User: The target is a polymerase nucleotidyl transferase domain-containing protein from Rhodospirillales.

Target sequence: MHVDKVLPDELLKPLVSALAPKRVILFGSRARGDAHPDSDWDLLVILDDDAPPERLGWRARHEARKGFHRAVDIVACRESAFRARRDIAGTLPFAADSEGIVVYERE

Starting nanobody, numbered sequentially: EVQLVESGGGLVQTGDSLRLSCAASGSISSFYFVAWFRQAPGKQRELVARVFSDGRILYADFAKVRFTISRDTAKQTVYLQMSSLRPEDTAVYYCAVYRSNYSYWGQGTQVTVSS

This is the structural model for those sequences.
């Protein structure tokens, strides 16, 4: 029996610090279990509805991942947007809700 | 900490059925989901099925007709019922549970399907 981290700390810790997320969800091939070593890390970051607009922007995502040297896609959305789209096939919230692994949740 | 013990593997013939069990040392409801994975020689590990804490189930496409995942929360056990087994199902089957940023894995059980 062994224990693994799902998301590396070198990505998770800076991401939480930079974005102050409500929740971080890993989705895509690494969540489905069909990833190869070079597969992207696909992350949906759920923010409070009152988060400042700049936290959804390119600069915030760049700051969150800048110390991580492998391919990662970070998409951020407000919780209300997540709830509105989680039942709509073809959207990122739907994919995250269907196959995702919650790797961080604020208490 | 959590311990997982898989059982029920073995050598069977094409067309046979087999039930795998995964017994957990803690409450399986405390994990985000419980999953079965498999890995054939020389291949990547692949998801077979998972059951979430709220009861939702996800199957890989190859499994959704022939395999059934279920859980018994009183016994802290998750099952994988496999039917109509084929040689391509030959693999080591692993049970895994997920909580927070961690995954916990058993040692696996060998399933071998002869033609």
């Amino acid at each position: 029996m062994h224990v693994d981290k799902v998301l590396p700390d070198e990505l998770l810790k800076p991401l939480v610090s930079a974005l102050a997320p409500k929740r971080v969800i890993l989705f895509g091939s690494r969540a489905r279990g069909d990833a190869h070593p070079d597969s992207d890390w696909d992350l949906l970051v759920i923010l409070d509805d009152d988060a400042p607009p700049e936290r959804l922007g390119w600069r915030a995502r760049h700051e969150a991942r800048k110390g991580f040297h492998r391919a990662v896609d970070i998409v951020a959305c407000r919780e209300s947007a997540f709830r509105a789209r989680r039942d709509i096939a073809g959207t990122l919230p739907f994919a995250a809700d269907s196959e995702g692994i919650v790797v961080y949740e604020r208490e | 900490e959590v311990q997982l013990v898989e059982s029920g593997g073995g050598l069977v013939q094409t067309g046979d059925s087999l039930r795998l069990s995964c017994a957990a040392s803690g409450s399986i409801s405390s994990f985000y989901f419980v999953a079965w994975f498999r890995q054939a020689p020389g291949k990547q590990r692949e998801l077979v099925a998972r059951v979430f804490s709220d009861g939702r189930i996800l199957y890989a496409d190859f499994a959704k007709v022939r395999f059934t995942i279920s859980r018994d929360t009183a016994k802290q056990t998750v099952y994988l019922q496999m039917s109509s087994l084929r040689p391509e199902d030959t693999a080591v089957y692993y049970c895994a549970v997920y909580r927070s940023n961690y995954s916990y894995w058993g040692q696996g059980t060998q399933v071998t399907v002869s033609s």

Expert: The structures here are modelled, and every effect on binding is a prediction drawn from them rather than a measurement.

User: What does p.Phe33Ala do in the nanobody's CDR1?

Expert: It is predicted to strengthen binding, and this design becomes the incumbent. Phe33 rests against target Ile101, whereas alanine makes no lasting contact. The ring may crowd this spot, but the contacts alone don't explain the gain.

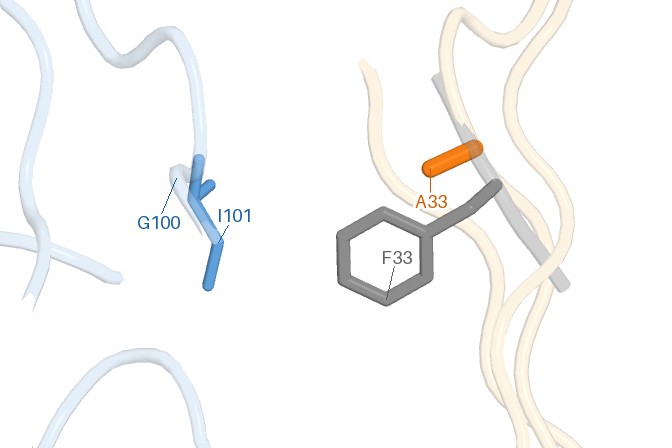
p.Phe33Ala near target Gly100 and Ile101, with the old side chain gray, the new one orange and target residues blue. Only one of the repeated predictions is pictured each time, with dashes for its possible hydrogen bonds; only those that persist from model to model count as bonds in the text.

User: What about p.Tyr32His/p.Tyr98Leu, in CDR1 and CDR3?

Expert: The modelled interaction gets weaker, so the incumbent stays. His32 keeps the tyrosine's hydrogen bond to the target's Val102 backbone but loses target Ile101, while Leu98 keeps Ile101 and loses target Val6. Binder Ser103 gains a hydrogen bond to the target's Asp4 backbone. Reduced hydrophobic contact may be the cost, though neither mutation can be singled out.

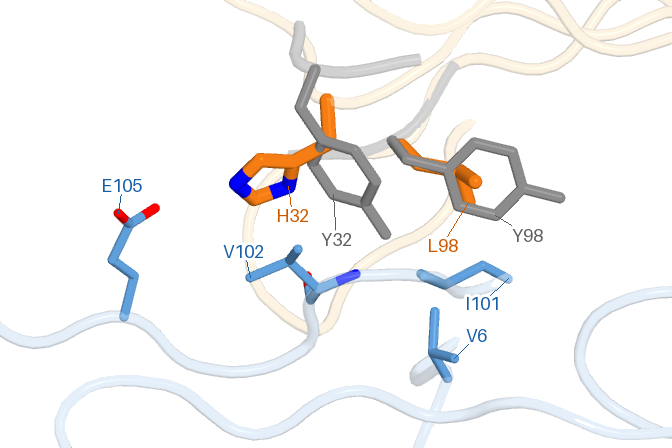
p.Tyr32His/p.Tyr98Leu with target Val6, Ile101, Val102 and Glu105.

User: And p.Tyr32Val?

Expert: Predicted binding is essentially unchanged, and the mutation is not kept. Valine cannot make the side-chain hydrogen bond and only grazes target Ile101 and Val102. A new backbone hydrogen bond between binder Asn101 and target Val103 may compensate.

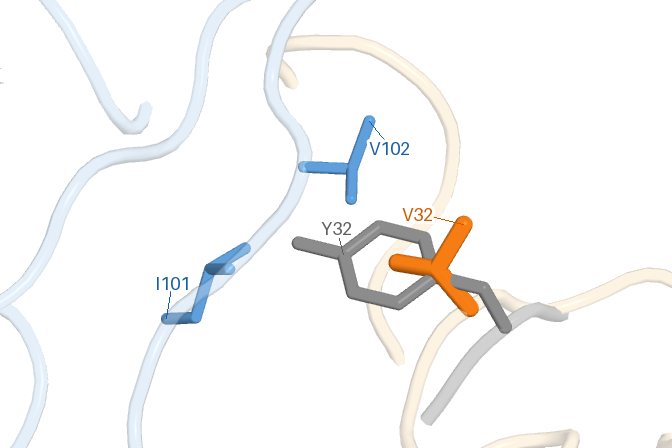
p.Tyr32Val beside target Ile101 and Val102.

User: How does p.Leu58Asn fare in CDR2?

Expert: It is computed to be unfavorable, so leucine stays. Leu58 lies against target Glu99. Asparagine also touches Glu99 and adds contact with target Ser98, including a hydrogen bond to its backbone. That bond perhaps fails to repay the cost of taking a polar amide out of water.

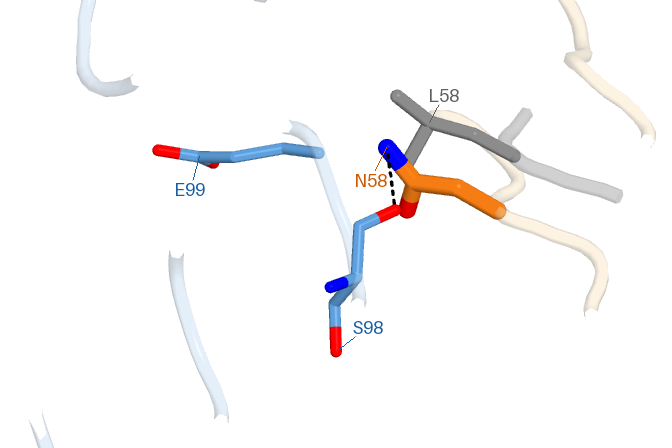
p.Leu58Asn with target Ser98 and Glu99.

User: What happens with p.Asn101Met in CDR3?

Expert: It is expected to reduce affinity sharply and is dropped. Binder Asn101 pairs its backbone with target Val6, hydrogen-bonds to the Leu7 backbone and nestles among Leu7, Leu12 and Val103. With methionine, the nanobody has no reliable modelled placement. Despite the hydrophobic neighbors, this site seems to need a compact side chain that can bond to the target's backbone.

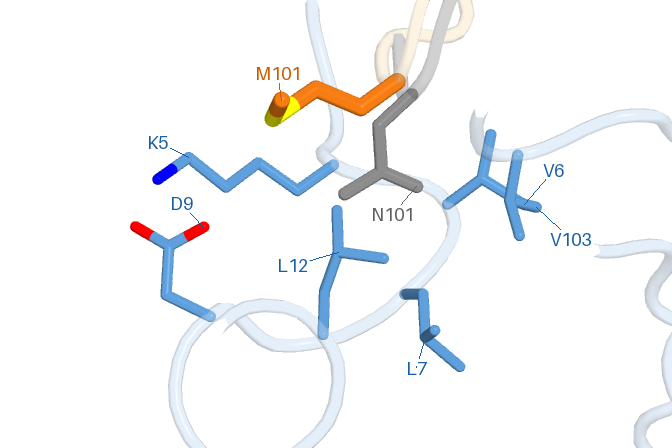
p.Asn101Met among target Lys5, Val6, Leu7, Asp9, Leu12 and Val103.

User: What about p.Ser100Arg, next door?

Expert: The modelled interaction holds about steady, and the incumbent stands. Serine and arginine both merely brush target Val102 and Val103, suggesting that this side chain contributes little.

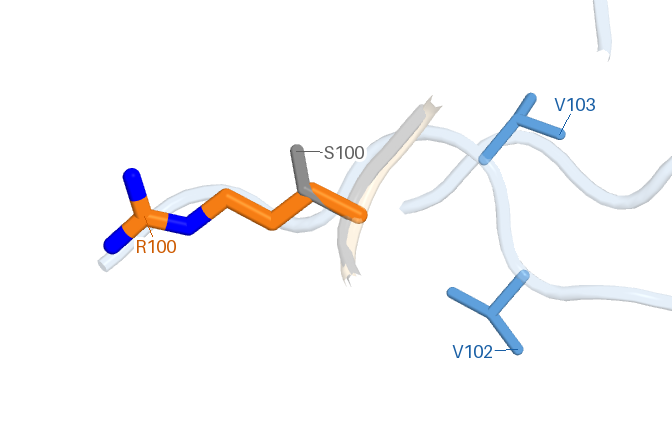
p.Ser100Arg near target Val102 and Val103.

User: What does p.Tyr32Gln do?

Expert: This mutation is expected to enhance affinity and joins Ala33 in the incumbent. Glutamine keeps the contact and hydrogen bond with target Val102, with less contact to Ile101 in this model. A slimmer, flexible donor may suit the strand better than a ring, although the contacts don't settle why.

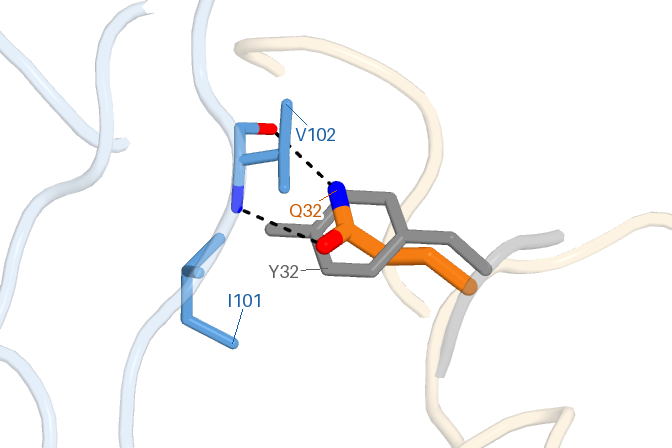
p.Tyr32Gln beside target Ile101 and Val102.

User: And p.Ser100Gly?

Expert: It is computed to be roughly neutral and is not adopted. Like serine, glycine only skims target Val102 and Val103, so there is little to lose.

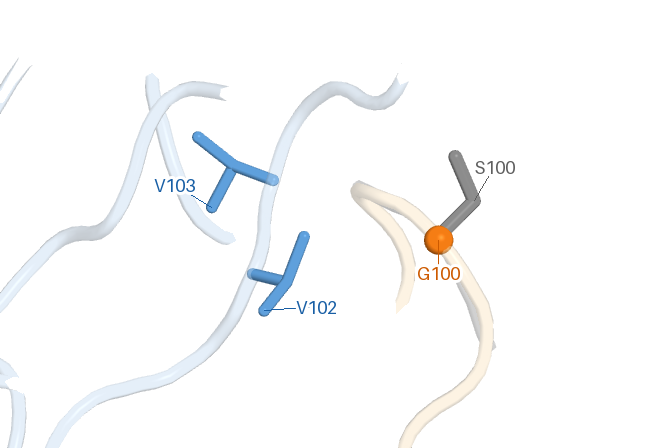
p.Ser100Gly near target Val102 and Val103.

User: What about p.Phe52Tyr/p.Ser100Gly?

Expert: The modelled interaction gets stronger, and both mutations enter the incumbent. In CDR2, Tyr52 preserves the phenylalanine's contact with target Glu99, and its hydroxyl adds hydrogen bonds to the backbone of target Glu99 and Gly100. Binder Gly100 remains peripheral. Since glycine alone makes no appreciable difference, the tyrosine probably accounts for the gain.

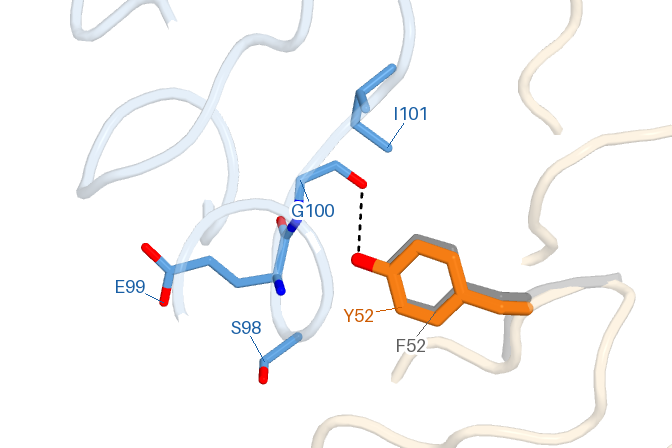
p.Phe52Tyr with target Ser98, Glu99, Gly100 and Ile101.

User: How does p.Asn101Asp/p.Tyr104Asn fare in CDR3?

Expert: The pair is predicted to weaken binding greatly and is discarded. Asn101's bonds to target Val6 and Leu7, and binder Tyr104's contact with target Val3, give way to a complex too uncertain to interpret. Aspartate has asparagine's shape but is charged and lacks its hydrogen-bond donor, while Asn104 removes an aromatic surface. Either could be responsible.

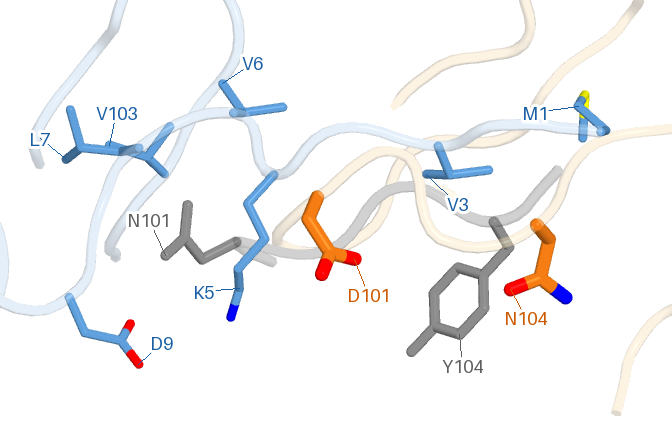
p.Asn101Asp/p.Tyr104Asn with target Met1, Val3, Lys5, Val6, Leu7, Asp9 and Val103.

User: What comes of p.Gln32Met/p.Asn101Trp?

Expert: This design is computed to be strongly unfavorable, leaving the incumbent in place. Met32 touches target Ile101 and Val102 without glutamine's hydrogen bond. Trp101 retains the backbone pairing with target Val6 but leaves Leu7 and Leu12, lying along target Val102 to Glu105 instead. Binder Arg50 loses its bond to target Glu99, while new contacts form with target Met1 and Asp4. Tryptophan may be too bulky for the asparagine's site, though its effect isn't isolated.

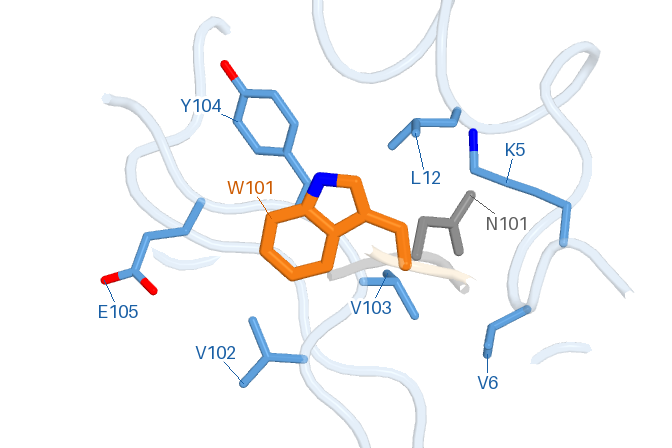
p.Asn101Trp with target Lys5, Val6, Leu12, Val102, Val103, Tyr104 and Glu105.

User: And p.Ser103Thr in CDR3?

Expert: Expected affinity hardly moves, so serine stays. Both residues pair with target Asp4 through the backbone, which plausibly makes the side chain secondary. Elsewhere, binder Trp105 gains a hydrogen bond to Asp4, and binder Tyr98 loses touch with target Val6.

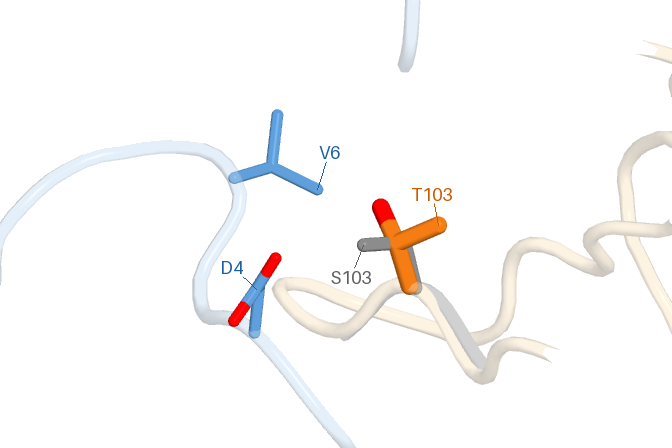
p.Ser103Thr with target Asp4 and Val6.

User: What about p.Leu58His/p.Asn101Ile?

Expert: The modelled interaction gets much weaker, and neither mutation is kept. His58 trades leucine's contact with target Glu99 for glancing contacts with Arg32, Ser98 and Glu99. Ile101 on the binder keeps target Val6 and Val103 but loses Leu12 and the bond to Leu7. This fits a need for asparagine's amide, although histidine may share the blame.

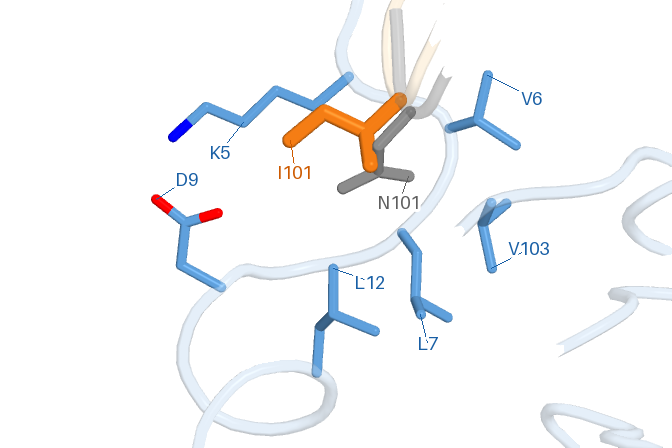
p.Asn101Ile among target Lys5, Val6, Leu7, Asp9, Leu12 and Val103.

User: What does p.Arg50Leu/p.Arg56Ile do in CDR2?

Expert: A large drop in affinity is expected, so both arginines stay. Arg50 hydrogen-bonds to the backbone of target Ala31 and Glu99 and leans on Ile101, while Arg56 bonds to the target's Asp97 backbone. Leu50 scarcely reaches Ile101, and Ile56 has no consistent partner. Shorter hydrocarbon side chains cannot supply those bonds, which probably explains the pair's result.

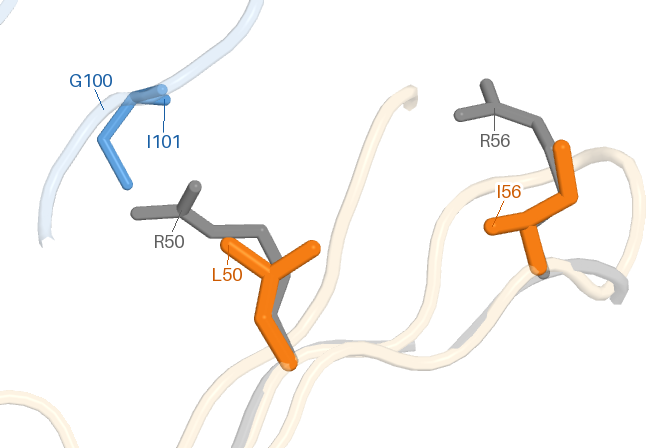
p.Arg50Leu/p.Arg56Ile near target Gly100 and Ile101, with the old binder laid onto the new pose.

User: And p.Arg56Lys?

Expert: Binding is predicted to stay about the same, and the incumbent keeps arginine. Lysine replaces the hydrogen bond to the target's Asp97 backbone with a salt bridge to the same residue. Either long, positive side chain appears to serve.

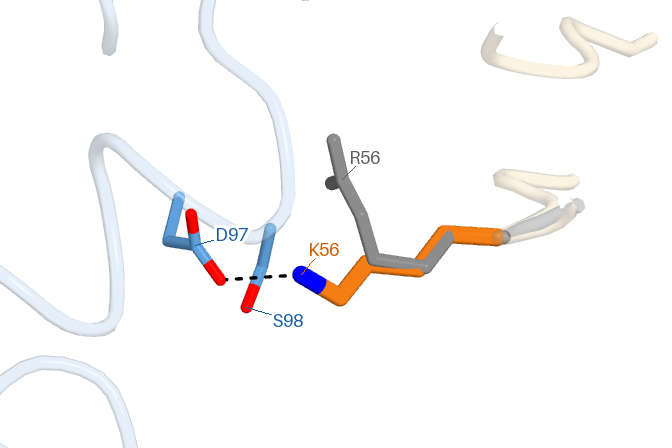
p.Arg56Lys with target Asp97 and Ser98.

User: How does p.Arg50Glu fare?

Expert: It is predicted to weaken binding severely and is rejected. Glutamate loses arginine's backbone bonds and Ile101 contact, only brushing target Ala31. Binder Gln32 also loses target Ile101, and Tyr52 its bond to target Gly100. A carboxylate cannot donate to backbone carbonyls and may be repelled by the acidic Glu99 region.

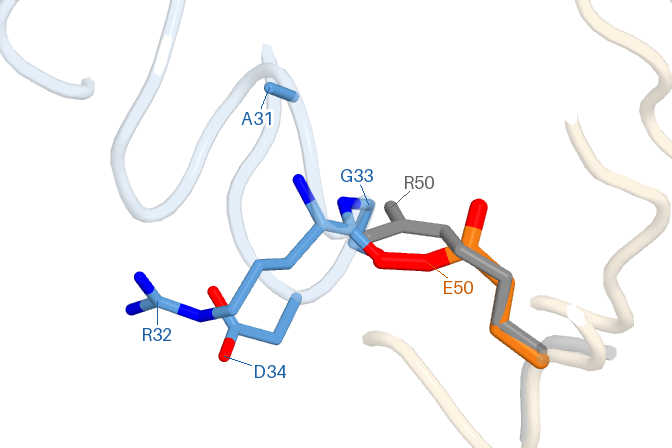
p.Arg50Glu near target Ala31, Arg32, Gly33 and Asp34, with the old binder laid onto the new pose.

User: Which design is best overall?

Expert: The incumbent, carrying p.Tyr32Gln/p.Phe33Ala/p.Phe52Tyr/p.Ser100Gly. It is predicted to bind far more strongly than the starting nanobody, with a confidently modelled interface.

Its sequence: EVQLVESGGGLVQTGDSLRLSCAASGSISSFQAVAWFRQAPGKQRELVARVYSDGRILYADFAKVRFTISRDTAKQTVYLQMSSLRPEDTAVYYCAVYRGNYSYWGQGTQVTVSS

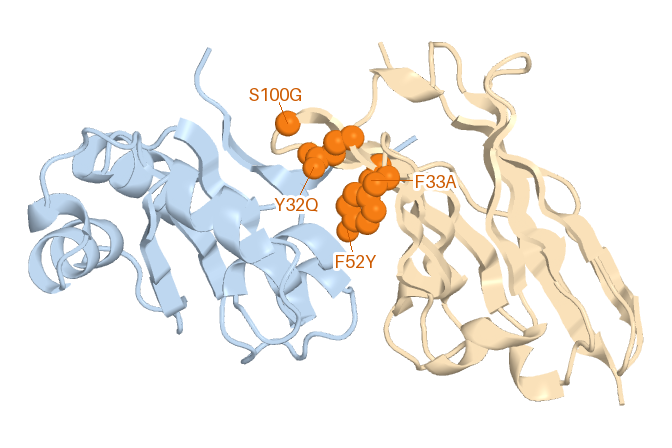
The final complex, with the target pale blue, the binder pale orange and side chains that differ from the start as orange spheres.

User: What does this target want from a binder?

Expert: The predictions favor hydrogen bonds to its backbone, supported by hydrophobic contact. Binder Asn101, Ser103 and framework Trp105 pair backbones with target Val6, Asp4 and His2, while binder Tyr98, Tyr102 and Tyr104 cover nearby side chains. Position 101 favors asparagine's small, neutral amide, which reaches the target's Leu7 backbone.

Around target Asp97 to Val102, the models favor arginine at binder position 50, tyrosine at 52, arginine or lysine at 56 and leucine at 58. In CDR1 they prefer glutamine at 32 and the small alanine at 33. Position 100 tolerates very different sizes, and 103 accepts serine or threonine.

They argue against replacing Asn101, putting an acid at 50, making both CDR2 arginines hydrophobic, or trading Leu58 for a polar residue, even one that adds a hydrogen bond.